User: What is the target, and where does the binder sit on it?

Target sequence: MNDRLFCQIIDFFPYPIAIFTPQYNITLVNRAFETEIRRYALDPGNEAIRILLYKITDMQLATGVTRVFAGDTFFLEDLKNPFAMFSGITKQSATQPDRFHKAVIFPLSADNKRITHGVIVFMP

Starting minibinder: SLREFAAREFPGNSMVDQLPRNLLIIAMRYPDVGLEEIIRRASDPSVEPGADDEDDDEEDDNPLRRFIRAVVRLARRRGLRVYFRDGELVVERR

In silico complex, binder last:
Amino acid sequence: MNDRLFCQIIDFFPYPIAIFTPQYNITLVNRAFETEIRRYALDPGNEAIRILLYKITDMQLATGVTRVFAGDTFFLEDLKNPFAMFSGITKQSATQPDRFHKAVIFPLSADNKRITHGVIVFMP
Amino acid sequence: SLREFAAREFPGNSMVDQLPRNLLIIAMRYPDVGLEEIIRRASDPSVEPGADDEDDDEEDDNPLRRFIRAVVRLARRRGLRVYFRDGELVVERR
Repeated sequence: MNDRLFCQIIDFFPYPIAIFTPQYNITLVNRAFETEIRRYALDPGNEAIRILLYKITDMQLATGVTRVFAGDTFFLEDLKNPFAMFSGITKQSATQPDRFHKAVIFPLSADNKRITHGVIVFMP
Repeated sequence: SLREFAAREFPGNSMVDQLPRNLLIIAMRYPDVGLEEIIRRASDPSVEPGADDEDDDEEDDNPLRRFIRAVVRLARRRGLRVYFRDGELVVERR
């Protein structure tokens, strides 16, 4: 019951969502995220998607994805090319303009004891 | 599929309430969503919480409005009341 409700809510959200571990592995994405990644003509089928910290050029974004595991929530604006941080994006020469310039990053706890996941939601 | 993966990775209740609540808070920050009216109509006690009328969904082009309506309907099915009081969102057990 709760798993169906969870999946319905994730896929009803109209903007990209990615859930990541402290090791920056992406463990869950919604349909809007999959749709956005496909715009870069990527082939991620054989490899897991990761956040690559060295590819983050925006200081607020870098702070958000690292400090979220300390329990902080971040509302970010004026982001440029925020999807460049995901593994595999640089394989395609995408010339399309950025569609998402804002993000919210917040923590989740799978066990109600420690923060076990970060969530990033991309917004126009 | 992503649905199958999500069902396996998030068993139980520990994350289920955190994510929908935060997504609703995010949606509320968008201007001109008409949140108070959406919640009032979705929370109308004369409308059955489980009765889903697809005709209503066809009238709303705004994806955020559709999302908010779906979340409120789900909350009502779990026995919760969702409404506004003095500009603040209130969620309480019926």

Model: The target is a PAS domain-containing protein from Eubacteriales. Its site is a largely hydrophobic surface formed by an N-terminal helix, neighbouring strands and loops. The 94-residue binder meets it mainly through its second and fourth helices. All structures and changes in binding here are predicted, not measured.

User: Each round builds on the best design so far, the parent sequence. The first makes two substitutions in binder helix 2, M15L and P20A. Met15 touches target Leu108 and His117, and Pro20 touches target Ile9. Is the binder worse afterwards?

Model: No, it is predicted to bind better, and becomes the parent sequence. The binder shifts: Leu15 meets target Met1, Phe6, Leu108 and Ala110, while Ala20 has no lasting contact. Binder Asn13 gains a hydrogen bond to target Asn112. Removing proline may steady the helix, but neither substitution can be credited alone.

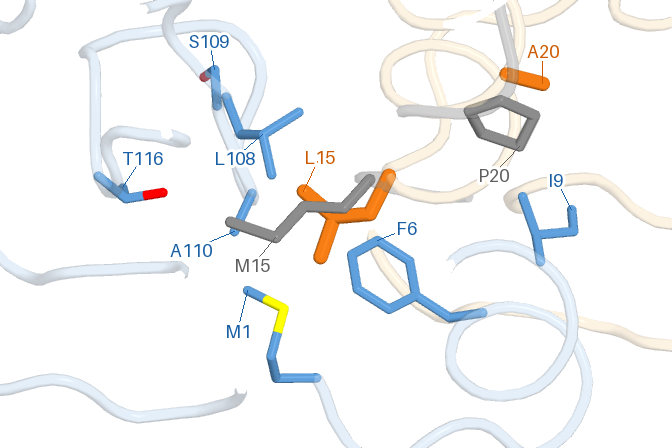
M15L and P20A near target Met1, Phe6, Ile9 and Leu108, with old side chains gray, new ones orange and target residues blue. The close-ups each come from a single predicted structure, whose polar contacts are dashed; the text follows the consensus of the predictions, so the two can differ.

User: Binder Leu19, in helix 2, rests against target Phe6, Ile9 and Ile10. Does L19M reduce binding?

Model: No, predicted binding holds, and the parent sequence stays. Methionine keeps target Phe6 and Ile10, leaves Ile9 and reaches Ile19, Phe106 and Val119, while the hydrogen bond to target Asn112 disappears. The longer reach seems to bring no net benefit.

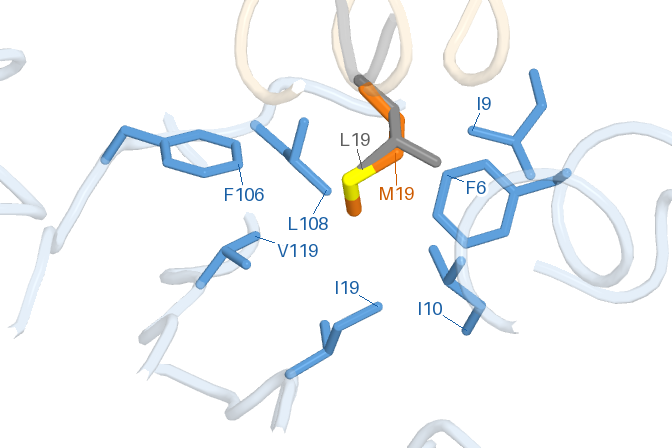
L19M among target Phe6, Ile10, Ile19, Phe106 and Val119.

User: Binder Tyr30, in a loop, touches target Met123, and Ala70, in helix 4, touches target Phe12. Where does the Y30E and A70F variant stand relative to the parent sequence?

Model: Ahead in predicted binding, so both substitutions carry forward. Glu30 keeps the Met123 contact and forms a salt bridge with target Lys102. Phe70 spreads across target Gln8, Ile9 and Phe12. Charge pairing and fuller coverage of the target helix are both plausible contributors.

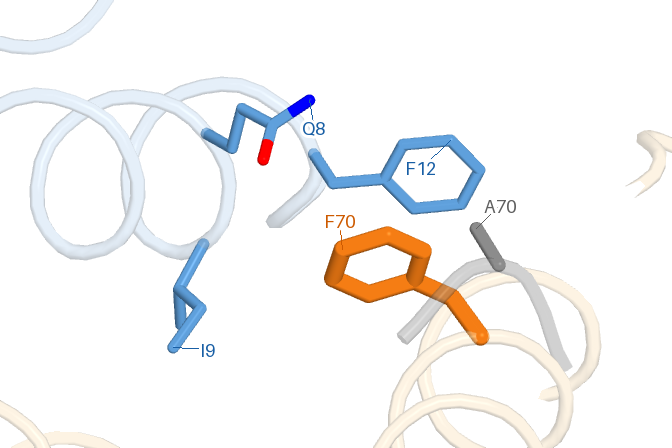
A70F beside target Gln8, Ile9 and Phe12.

User: Binder Ile26, in helix 2, lies on target Val104, Phe106, Val121 and Met123. Phe67, in helix 4, meets target Ile9, Phe12 and Phe13. Which way does binding move with I26F and F67M?

Model: Downward: modelled binding deteriorates, and neither is kept. Phe26 touches target Phe13, Val104 and Met123, while Met67 trades target Ile9 for Pro14. The binder repositions, and its Leu23 loses target Ile17. A ring at 26 may fit the strands poorly, or the ring at 67 may be missed.

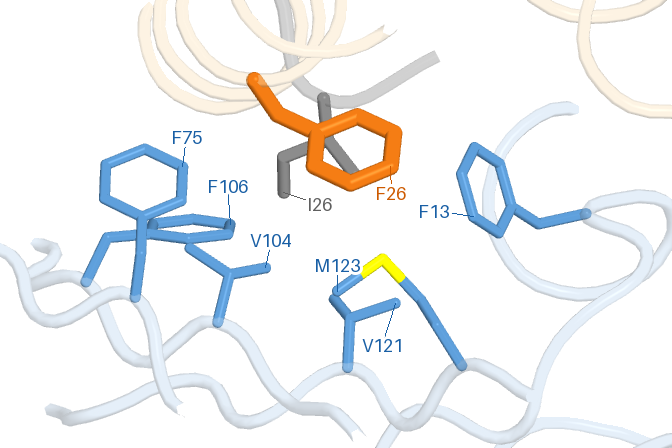
I26F with target Phe13, Val104, Phe106, Val121 and Met123.

User: Binder Leu19 now contacts target Phe6 and Ile9. Does L19A make a worse binder than the parent sequence?

Model: No, it is expected to bind about the same, and Leu19 stays. Alanine touches only target Phe6. Since methionine also changes little, this position apparently contributes less than its contacts suggest.

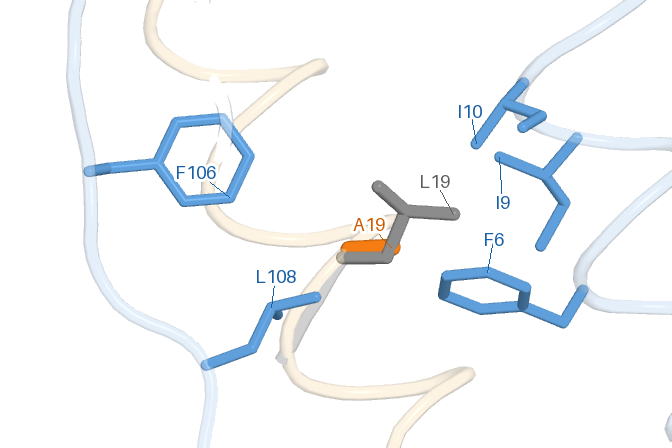
L19A near target Phe6, Ile9 and Ile10.

User: Binder Leu15 sits against target Phe6, Leu108 and Ala110. Does L15D reduce binding?

Model: No, computed binding holds, leaving the parent sequence unchanged. Aspartate retains target Phe6 and Leu108, loses Ala110 and hydrogen bonds to the backbone of Met1. Tolerance of a charge suggests a partly exposed position, where a polar contact can offset lost hydrophobic packing.

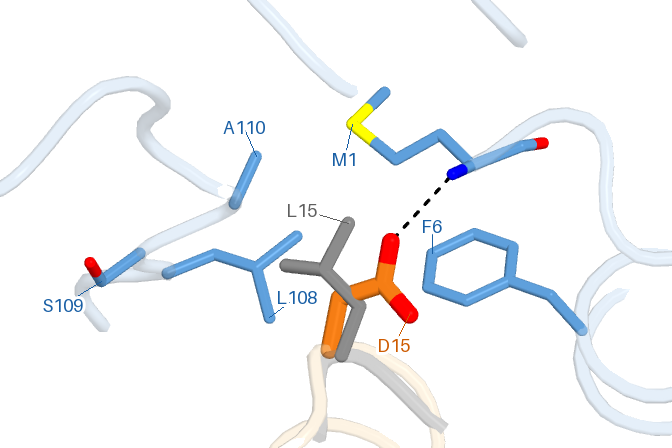
L15D beside target Met1, Phe6, Leu108 and Ala110.

User: Binder Leu19 touches target Phe6 and Ile9, while Glu30 pairs with target Lys102 and touches Met123. Where do L19Y and E30Y together leave the design?

Model: Far behind the parent sequence in predicted binding, so both are dropped. Tyr19 adds target Ile10, Ile17, Phe106 and Val119, but binder Leu23 loses its contact with Phe106. Tyr30 keeps only target Met123. The missing salt bridge is a likely cost, and the bulky Tyr19 may also crowd its neighbour.

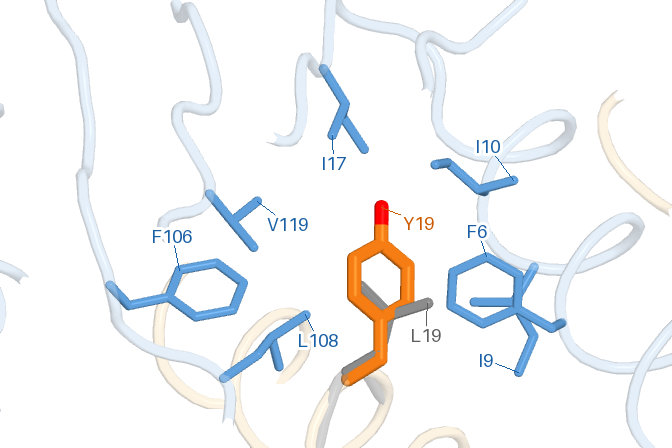
L19Y among target Phe6, Ile10, Ile17, Phe106 and Val119.

User: Binder Asn22, in helix 2, leans on target Phe106, and Arg66, in helix 4, grazes target Phe12. What is the direction of any change with N22V and R66Y?

Model: Downward: predicted binding weakens, and the parent sequence stands. Val22 still meets Phe106 and Tyr66 only skims Phe12, so their own contacts do not explain the decline. Binder Leu23 again loses target Phe106, which may matter.

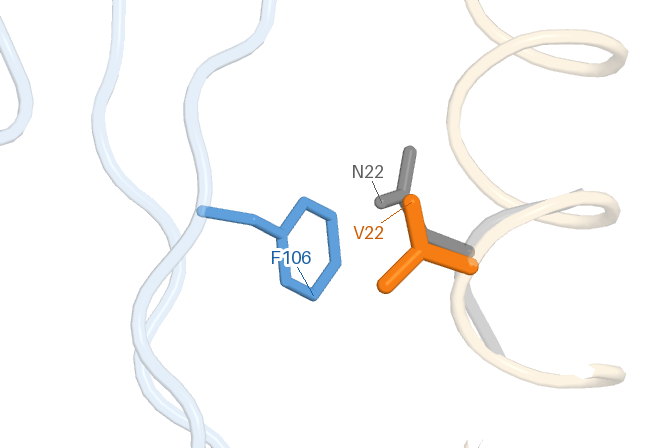
N22V next to target Phe106.

User: The next round combines E30N and F67L. Binder Glu30 engages target Lys102 and Met123, and Phe67 nestles among target Ile9, Phe12 and Phe13. Is this a worse binder?

Model: Yes, it is predicted to bind far worse and is set aside. Asn30 has no salt bridge and merely brushes target Tyr15, while Leu67 retains only target Phe13. Binder Leu23 and Leu74 lose target Phe106 and Ile9, respectively. Lost charge pairing and thinner packing could both be responsible.

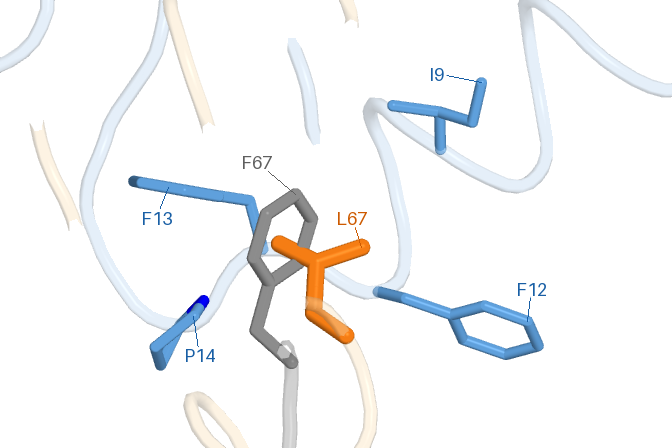
F67L with target Ile9, Phe12, Phe13 and Pro14.

User: Binder Gln18, in helix 2, touches target Leu108 and hydrogen bonds to the Ser109 backbone. Binder Glu30 pairs with target Lys102. Do Q18L and E30R reduce binding?

Model: Yes, they reduce predicted binding, so neither carries forward. Leu18 loses the hydrogen bond and only lightly contacts that target loop. Arg30 hydrogen bonds to the backbone of target Pro124 but puts a positive charge near Lys102. Repulsion, the lost bond at 18, or both may outweigh new contacts from binder helix 1.

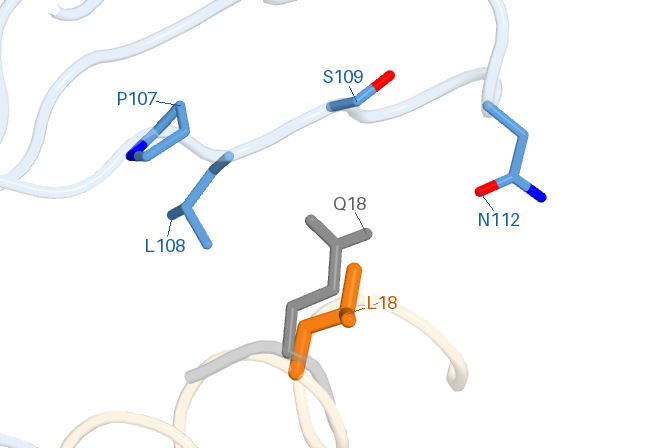
Q18L beside target Pro107, Leu108, Ser109 and Asn112.

User: Binder Asn22 rests on target Phe106. Where does N22A stand against the parent sequence?

Model: Level with it in modelled binding, and Asn22 remains. Alanine still reaches Phe106, so the amide seems dispensable. The earlier decline with N22V and R66Y may therefore reflect valine's branched shape or the change at 66.

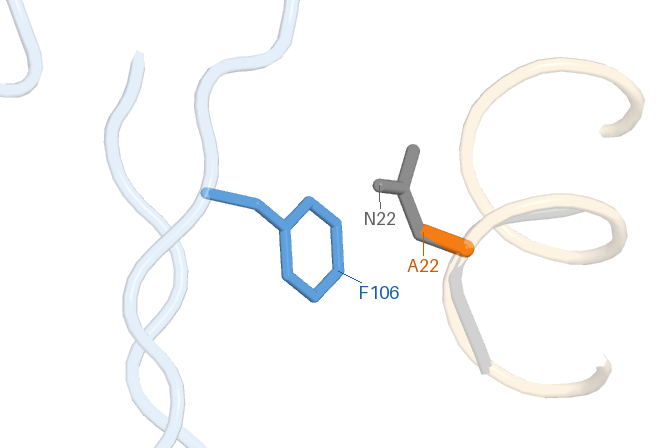
N22A next to target Phe106.

User: Binder Gln18 contacts target Leu108 and Ser109, and Ile26 covers target Val104, Phe106, Val121 and Met123. Which way do Q18K and I26H move binding?

Model: Sharply downward in the predictions, and both are discarded. The binder shifts, Lys18 hydrogen bonds to target Asn112 instead, and His26 keeps only target Val104. A polar ring probably suits this hydrophobic patch poorly, although the substitution at 18 may share the blame.

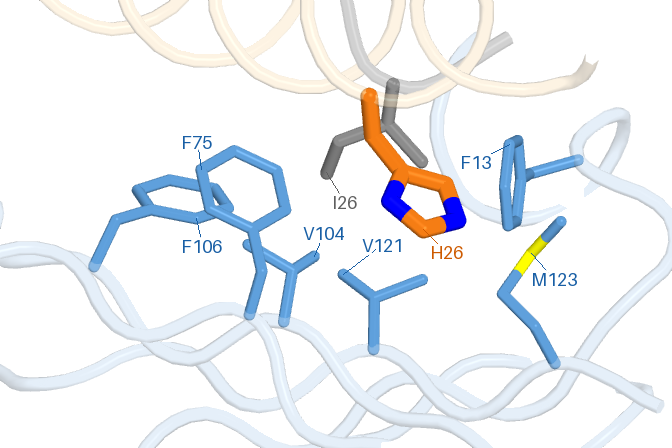
I26H with target Val104, Phe106, Val121 and Met123.

User: Binder Ile26 covers that same patch, and Phe70 lies along target Gln8, Ile9 and Phe12. Is the binder worse after I26L and F70E?

Model: Yes, its computed binding is much worse, so the parent sequence stays. Leu26 loses target Phe106, Glu70 retains only target Phe12, and the salt bridge from binder Glu30 disappears. Glutamate is probably a poor replacement for a ring against hydrophobic residues, but leucine's different branching could also contribute.

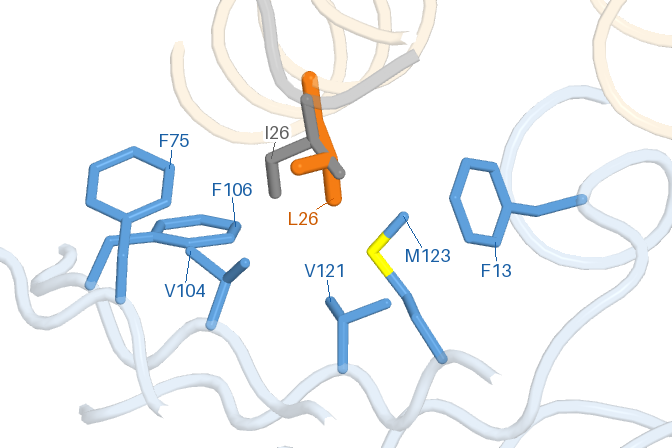
I26L among target Val104, Phe106, Val121 and Met123.

User: Binder Leu15 meets target Phe6, Leu108 and Ala110, and Phe70 meets target Gln8, Ile9 and Phe12. Do L15F and F70A reduce binding?

Model: Yes, predicted binding falls, and neither is retained. The binder moves, with Phe15 losing target Ala110 and Ala70 touching only target Phe12. This fits a useful role for the ring at 70, though added bulk at 15 is not ruled out as the cause.

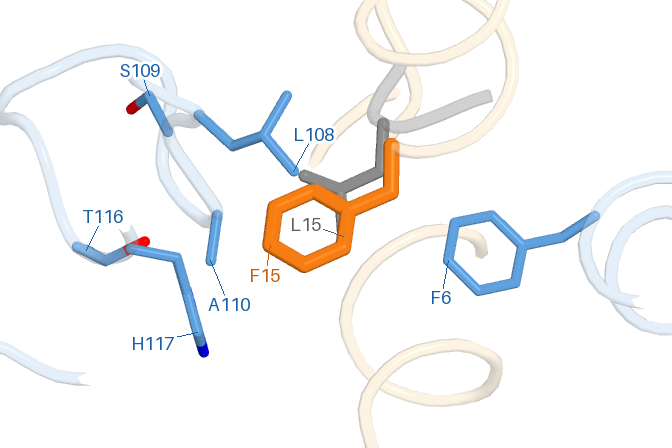
L15F near target Phe6, Leu108 and Ala110.

User: Binder Arg29, in helix 2, lies against target Phe75. Where does R29L stand relative to the parent sequence?

Model: Level in predicted binding, so Arg29 stays. Leucine also touches Phe75, suggesting that this contact uses the side chain's carbon atoms and does not need its charge.

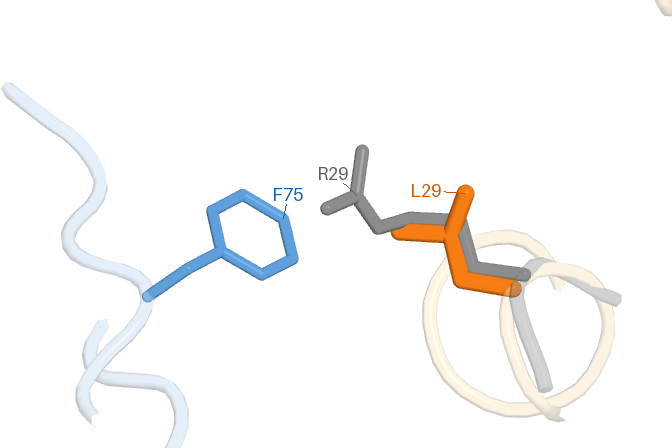
R29L beside target Phe75.

User: Binder Leu23, in helix 2, contacts target Phe13, Ile17 and Phe106. What is the direction of any change with L23N?

Model: Steeply downward: predicted binding deteriorates greatly, and Leu23 is kept. No reliable bound arrangement emerges, so the new contacts cannot be described. Leucine sits where the target's hydrophobic loop and strand residues converge, and burying a polar amide there is probably costly.

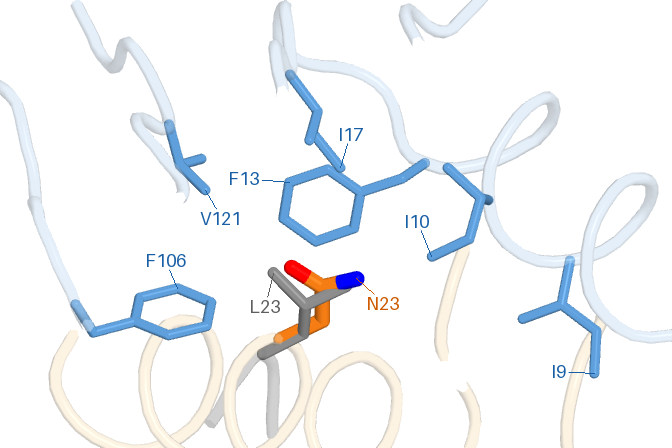
L23N among target Ile9, Ile10, Phe13, Ile17 and Phe106.

User: Binder Glu9, in helix 1, makes no consistent contact with the target. Is the binder worse after E9F?

Model: No, it is predicted to bind better and becomes the parent sequence. Phe9 has no consistent target contact either, although binder Arg66 now settles against target Phe12. The contacts do not readily explain the gain, which may be indirect.

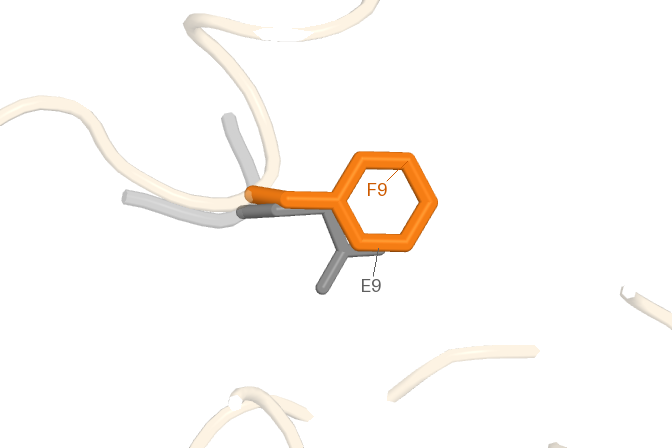
E9F, with no target residue close enough to be drawn.

User: Binder Arg29 touches target Phe75, while Gly34, in a binder loop, has no stable target contact. Do R29Y and G34L reduce binding?

Model: No, modelled binding holds, and the parent sequence is unchanged. Tyr29 keeps the Phe75 contact, Leu34 finds no lasting partner, and binder Leu15 loses target Leu108. Position 29 again appears tolerant.

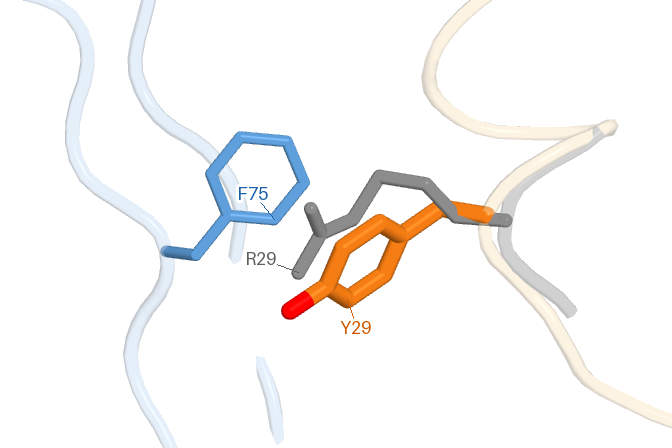
R29Y beside target Phe75.

User: Which design is best overall?

Model: The one carrying E9F, M15L, P20A, Y30E and A70F. It is predicted to bind far better than the start, with a confidently modelled interface.

Final sequence: SLREFAARFFPGNSLVDQLARNLLIIAMREPDVGLEEIIRRASDPSVEPGADDEDDDEEDDNPLRRFIRFVVRLARRRGLRVYFRDGELVVERR

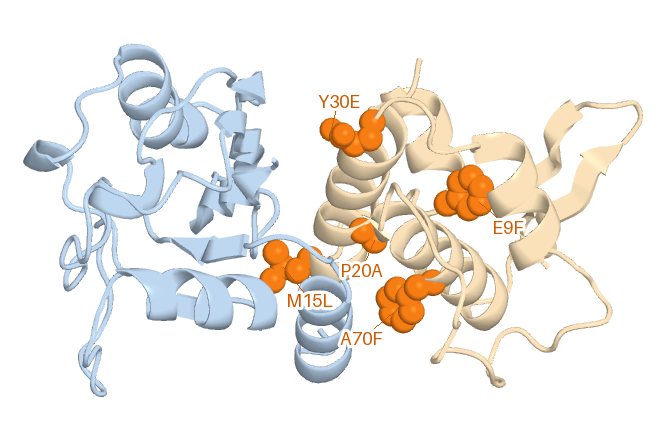
The whole final complex, with the target pale blue, the binder pale orange and side chains that differ from the start as orange spheres.

User: What does this target want from a binder?

Model: The predictions favor a closely fitted hydrophobic face on two helices. In binder helix 2, Leu23 sits against target Phe13, Ile17 and Phe106, and has the clearest support from a single substitution. Ile26 covers target Val104, Phe106, Val121 and Met123. In helix 4, aromatic rings at 67 and 70 suit the area around target Ile9 and Phe12. At the edges, they favor acidic Glu30 beside target Lys102, and possibly Gln18 for its hydrogen bond to target Ser109. Apart from Leu23, these preferences are inferred from paired substitutions. Binder Val16, Pro63, Leu64 and Leu74 also line the interface but are never varied.

The favored design includes Leu15 with Ala20, as well as Phe9, whose role is unclear. There is room for aspartate at binder position 15, alanine or methionine at 19, alanine at 22, and leucine or tyrosine at 29. The predictions argue against a polar residue at 23 and, less directly, against reshaping Ile26, removing the rings at 67 or 70, or making position 30 neutral or positive.